Interviewer: The target is 50S ribosomal protein L7ae from Veillonellaceae: MTLEDLKQSSAVVGMKETQRAVEKKMAQCVFVASDCDEEIIQFLNNICIQYGVPIISSFTKKEIGRACHIKVKASACAVIDFR

The starting nanobody, numbered sequentially along its chain, is: QVQLQESGGGLVQAGGSLRLSCAVSGSISSINRYDWYRQAPGKQRELVASLMRRGITVYADSVKGRFTITRDNAKNTVYLQMNSLKPEDTAVYYCHALKPPRSLSAEPEEYWGQGTQVTVSS

Structure prediction before any mutation:
Amino acid sequence: MTLEDLKQSSAVVGMKETQRAVEKKMAQCVFVASDCDEEIIQFLNNICIQYGVPIISSFTKKEIGRACHIKVKASACAVIDFR
Amino acid sequence: QVQLQESGGGLVQAGGSLRLSCAVSGSISSINRYDWYRQAPGKQRELVASLMRRGITVYADSVKGRFTITRDNAKNTVYLQMNSLKPEDTAVYYCHALKPPRSLSAEPEEYWGQGTQVTVSS
């Protein structure tokens, strides 16, 4: 799973949007920034385990933001569909 | 509606390889994700590998570079190639399939196999 795969996907961006997508079982996978607060990383890990959603934590806020086509850093995103 | 049957488990020495198979039958056209999970005695079930649309894969950190999930569409079979096996890979391995919800208020449909035992001796 790569940043290029994320760039080509339909995704929601942000912590609240990511949490909602996971809880509604709409998320195919989740990216969480490696440079987030540990509390945020653990929170997303826990809900992804609970809902059976693959999670990727190897990319920075800057990398995720850029891959999601936004001009700001992003702490998390959820892929809804792979194009 | 969907039946999953695992095979290929067994006893293997550390450093060895196994290939697990998951035969998929029934109404499979809307499945959008196949997974392998594993559960060791006294531990929670953990996601090992996922195969999504367009051949996109995700692996648990503990198996990256050693395990590979694939699918043979002609045989409707999902595989887990397990290389460089370690004693900590010892677990029951489960095949799992997911159909997405049909509407915003529906639940996704999940299907599980019965599991196959993998034992890695030192």

Designer: Every structure and outcome here is a computed prediction rather than a measurement.

Interviewer: Is the nanobody mutant p.Pro108Tyr better, worse or a tie?

Designer: A predicted tie, so the starting design remains our template, the best so far. In CDR3, tyrosine rests against target Lys25 as proline does. Binder Glu107 loses its salt bridge to that lysine, and binder Arg54 its hydrogen bond to the backbone of target Arg83.

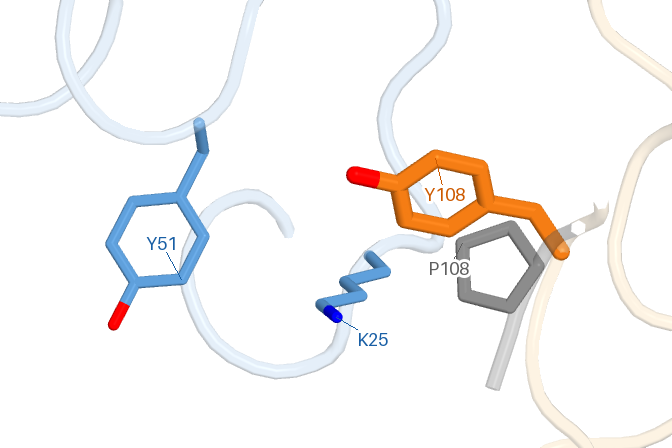
p.Pro108Tyr beside target Lys25 and Tyr51, with the old side chain gray, the new one orange and target residues blue. Here and below, any dashes link polar atoms that lie close in one sampled model; only those that persist from model to model count as bonds in the text.

Interviewer: Does p.Met52Phe improve affinity?

Designer: Yes, predicted affinity improves, and this becomes the template. In CDR2, methionine contacts only target Phe82, while phenylalanine also reaches Gln28 and Pro54. The broad, rigid ring probably fills this largely nonpolar patch better.

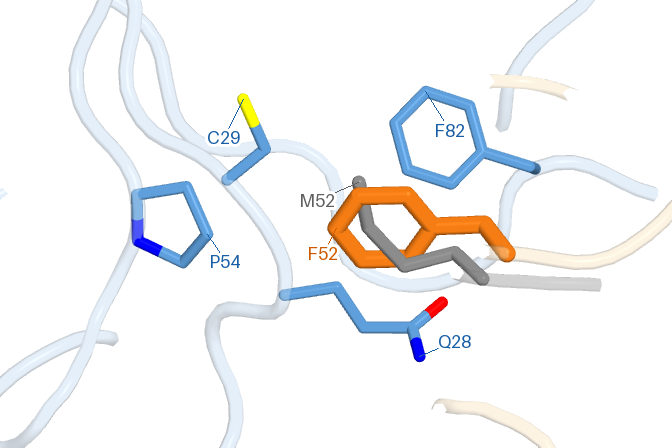
p.Met52Phe with target Gln28, Cys29, Pro54 and Phe82.

Interviewer: Is p.Pro100Val predicted to strengthen or weaken binding?

Designer: It is predicted to weaken it, so the template stays. This CDR3 proline has no stable target contact, and valine only grazes target Gln28, perhaps too little to repay the loss of proline's rigidity.

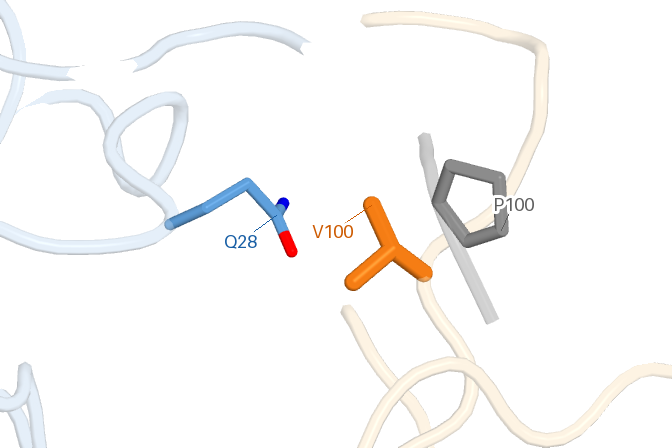
p.Pro100Val beside target Gln28.

Interviewer: Does p.Val58Ala reduce binding?

Designer: No, modelled binding increases, and the template takes the mutation. In CDR2, valine sits against target Met1, Pro54 and Ile56, whereas alanine just brushes the first two. Binder Phe52 now reaches target Met1, so trimming its neighbour may let the ring settle.

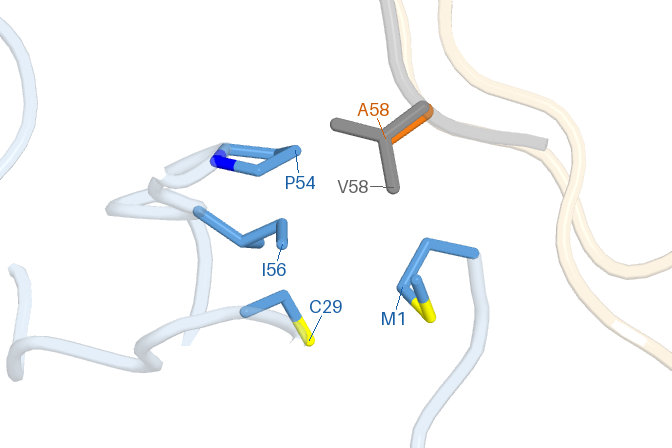
p.Val58Ala with target Met1, Cys29, Pro54 and Ile56.

Interviewer: What is the expected outcome of p.Pro100Val on this new template?

Designer: Binding is again expected to be impaired, so proline stays. Valine skims target Gln28, where proline has no lasting contact, and binder Phe52 gains target Cys29, but these additions apparently fall short.

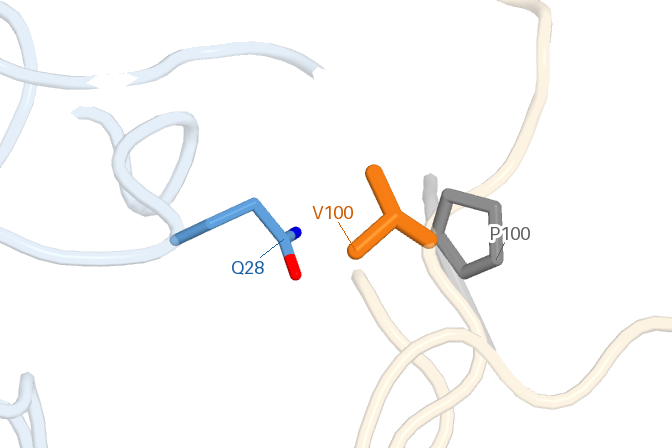
p.Pro100Val in the Ala58 binder, beside target Gln28.

Interviewer: Is p.Pro100Val + p.Leu104Phe + p.Pro108Tyr bad news for binding?

Designer: Yes, the prediction is worse, and the template is unchanged. Binder positions 100 and 104, previously unengaged, both meet target Met26. Tyr108 keeps proline's contact with target Lys25, but binder Glu107 loses its salt bridge there. No single mutation can be blamed.

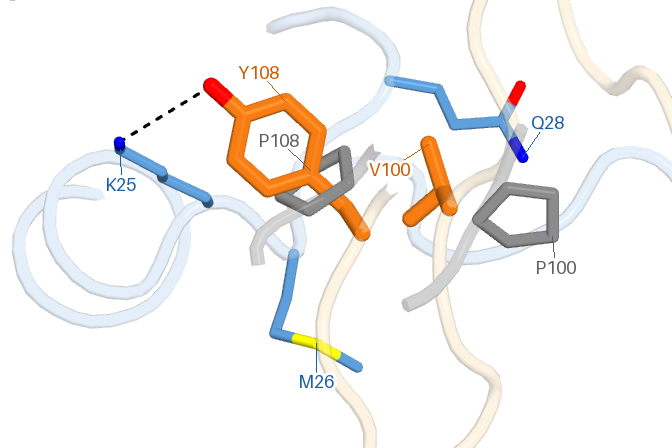
p.Pro100Val + p.Pro108Tyr with target Lys25, Met26 and Gln28.

Interviewer: How would you tag p.Pro100Val + p.Ala106Glu + p.Pro108Tyr: better, worse or tie?

Designer: Far better in the prediction, and all three enter the template. Val100 now nestles against target Met26 and Gln28, while Tyr108 stays on Lys25. Binder Phe52 gains target Cys29 and binder Arg102 gains target Asp81, although the Glu107 salt bridge goes. Position 106 has no persistent contact before or after. The mutations may reshape CDR3 together, but the contacts don't establish what each contributes.

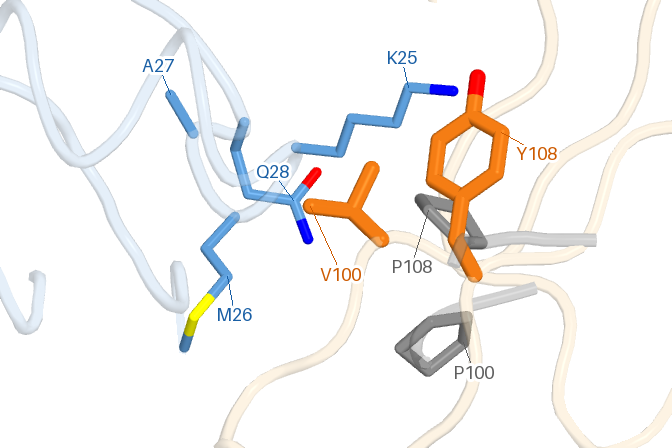
p.Pro100Val + p.Pro108Tyr with target Lys25, Met26, Ala27 and Gln28.

Interviewer: Does affinity improve with p.Arg102Trp?

Designer: No, computed affinity drops, so arginine stays. Both side chains lie against target Asp81, but tryptophan lacks the positive charge that probably suits this acidic neighbour.

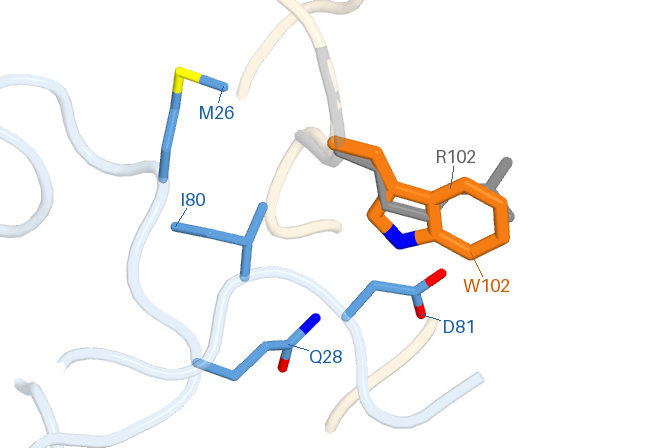
p.Arg102Trp with target Met26, Gln28, Ile80 and Asp81.

Interviewer: Does p.Arg33Ile + p.Ala58Met + p.Arg102Tyr strengthen or weaken binding?

Designer: It is predicted to weaken it greatly, and is dropped. No reliable binding arrangement emerges, so the new contacts are unknown. In the template, CDR1's Arg33 hydrogen-bonds to the backbones of target Gln28 and Gly52, which an isoleucine side chain cannot do. Methionine may crowd target Met1 and Pro54, and tyrosine removes the charge beside target Asp81. Any of these could matter.

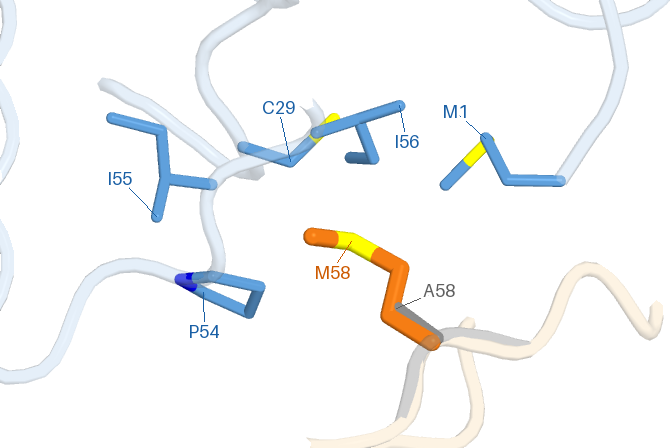
p.Ala58Met laid onto the template's pose, with target Met1, Cys29, Pro54, Ile55 and Ile56.

Interviewer: Does p.Arg54Tyr reduce binding?

Designer: Yes, predicted binding falls sharply, and the template holds. This CDR2 arginine hydrogen-bonds to the backbone of target Phe82, while the mutant cannot be placed with confidence. A flexible, positive side chain may suit the target's nearby C-terminus better than a stiff ring.

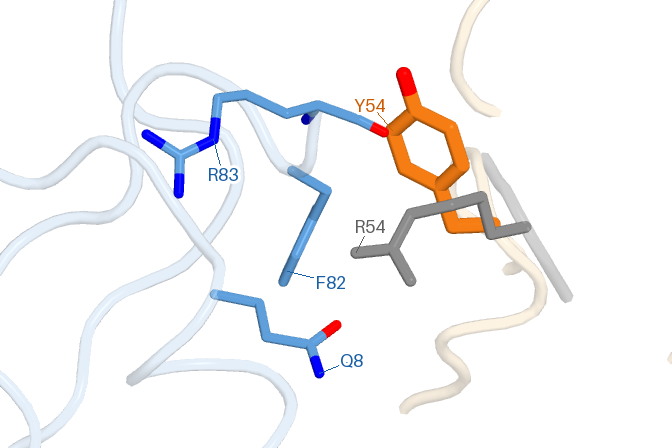
p.Arg54Tyr laid onto the template's pose, with target Gln8, Phe82 and Arg83.

Interviewer: What is expected of p.Arg33Thr + p.Ala58Asp + p.Tyr108Asp relative to the template?

Designer: Binding is expected to be severely impaired, so none is kept. There is no trustworthy pose to inspect. Threonine is probably too short for Arg33's bonds to the target backbone, Asp58 puts charge near nonpolar target Met1 and Pro54, and Asp108 gives up the ring against target Lys25. Their effects can't be separated.

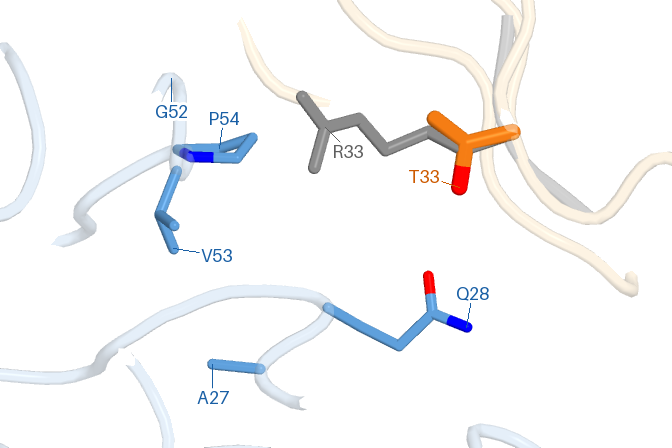
p.Arg33Thr laid onto the template's pose, with target Ala27, Gln28, Gly52, Val53 and Pro54.

Interviewer: Is p.Arg102Glu bad news?

Designer: Yes, very bad for predicted binding, and it is discarded. Glutamate loses arginine's contact with target Asp81, and binder Val100 leaves target Met26. Repulsion between the two acids could explain why it fares worse than neutral tryptophan.

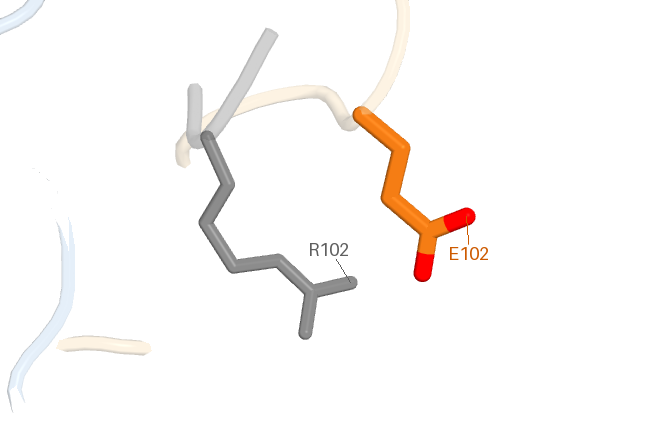
p.Arg102Glu with the template laid onto the new pose, and no target residue close enough to draw.

Interviewer: Better, worse or tie for p.Val100Leu?

Designer: Predicted worse, so valine stays. Leucine keeps target Gln28 but loses Met26, and binder Arg102 parts from target Asp81. The longer side chain may nudge the loop out of place.

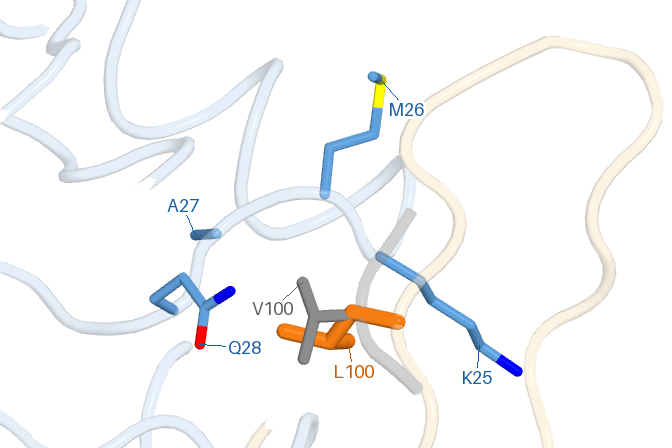
p.Val100Leu with target Lys25, Met26, Ala27 and Gln28.

Interviewer: Does p.Asn32Pro + p.Ile56Thr + p.Pro101Glu improve affinity?

Designer: No, predicted affinity drops steeply, with no dependable pose, and the template stands. There, binder Asn32 lightly touches target Gln28, binder Pro101 grazes target Lys25 and Met26, and binder Ile56 lies against target Met1, Asp5 and Phe82. Threonine offers less nonpolar surface, and adding or removing proline could distort CDR1 or CDR3, but the cause is unresolved.

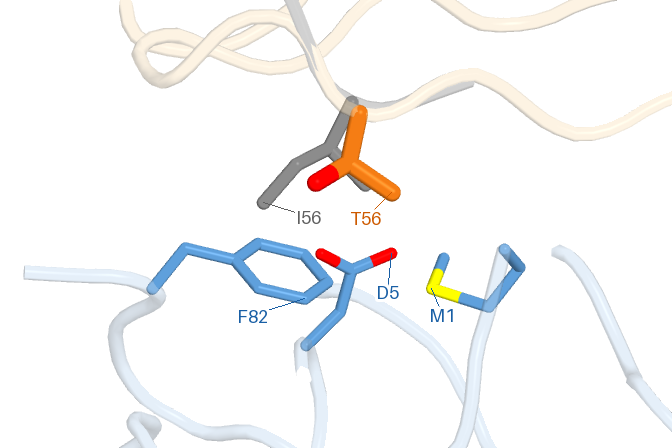
p.Ile56Thr laid onto the template's pose, with target Met1, Asp5 and Phe82.

Interviewer: Is p.Val100His predicted to strengthen or weaken binding?

Designer: It is predicted to weaken it greatly, so it is left out. Histidine retains target Met26 and Gln28 and adds Ala27, including a hydrogen bond to its backbone. However, binder Arg33 loses its bond to target Gln28, and binder Phe52 loses target Cys29. The larger, polar ring seems to gain local contacts at its neighbours' expense.

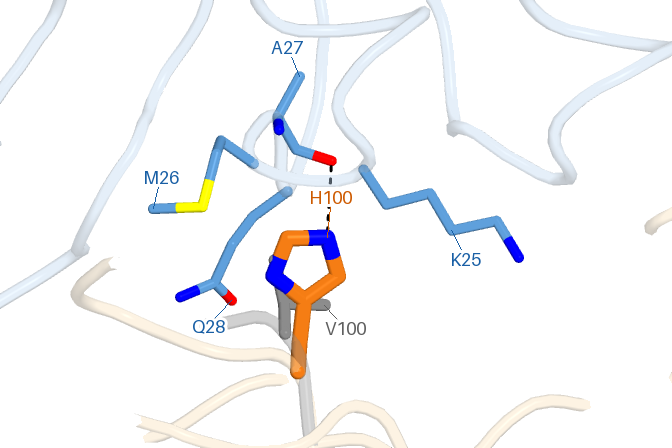
p.Val100His with target Lys25, Met26, Ala27 and Gln28.

Interviewer: Does p.Arg53Leu reduce binding?

Designer: Yes, modelled binding is much reduced, so arginine stays. In CDR2 it only brushes target Asp81, whereas leucine contacts target Gln28 and Phe82 and bonds to Gln28 through its own backbone. The pose shifts: binder Asn32 gains hydrogen bonds to target Lys25 and Gln28, while binder Arg33 trades target Gln28, Gly52 and Pro54 for a bond to Tyr51's backbone. Displacing Arg33 plausibly outweighs the gains.

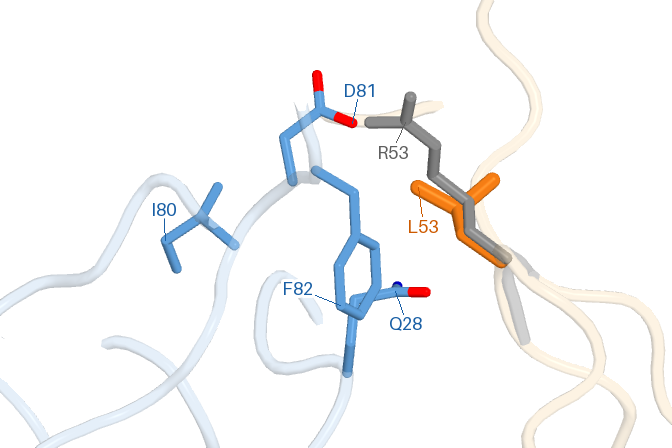
p.Arg53Leu with the template laid onto the new pose, beside target Gln28, Ile80, Asp81 and Phe82.

Interviewer: Which design is best overall?

Designer: The one carrying p.Met52Phe + p.Val58Ala + p.Pro100Val + p.Ala106Glu + p.Pro108Tyr, predicted to bind far better than the start, with a confidently modelled interface: QVQLQESGGGLVQAGGSLRLSCAVSGSISSINRYDWYRQAPGKQRELVASLFRRGITAYADSVKGRFTITRDNAKNTVYLQMNSLKPEDTAVYYCHALKVPRSLSEEYEEYWGQGTQVTVSS

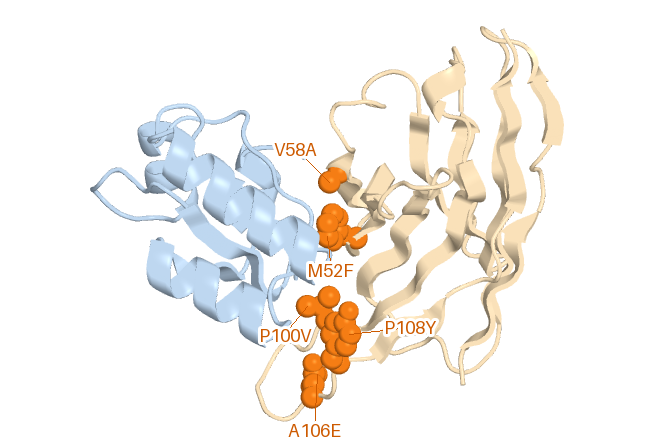
The final complex, with the target pale blue, the binder pale orange and side chains that differ from the start as orange spheres.

Interviewer: What does this target want from a binder?

Designer: The predictions favor nonpolar coverage of target Met1, Pro54 and Phe82, supplied by an aromatic ring at binder position 52, flanked by framework Leu47 and CDR2 Ile56, with small Ala58 leaving room. They also favor hydrogen bonds to the target's backbone, from binder Arg33 to Gln28 and Gly52, from binder Arg54 to Phe82, and from binder Thr57's backbone to Met1.

In CDR3, they favor positive Arg102 beside target Asp81 and compact Val100 against target Met26 and Gln28. Valine comes out ahead of proline only alongside binder Glu106 and Tyr108, whose ring rests on target Lys25. They disfavor bulkier residues at binder position 100, tryptophan or especially glutamate at 102, tyrosine at 54 and leucine at 53. Extra contacts appear to be a poor trade when they pull Arg33 from its backbone partners.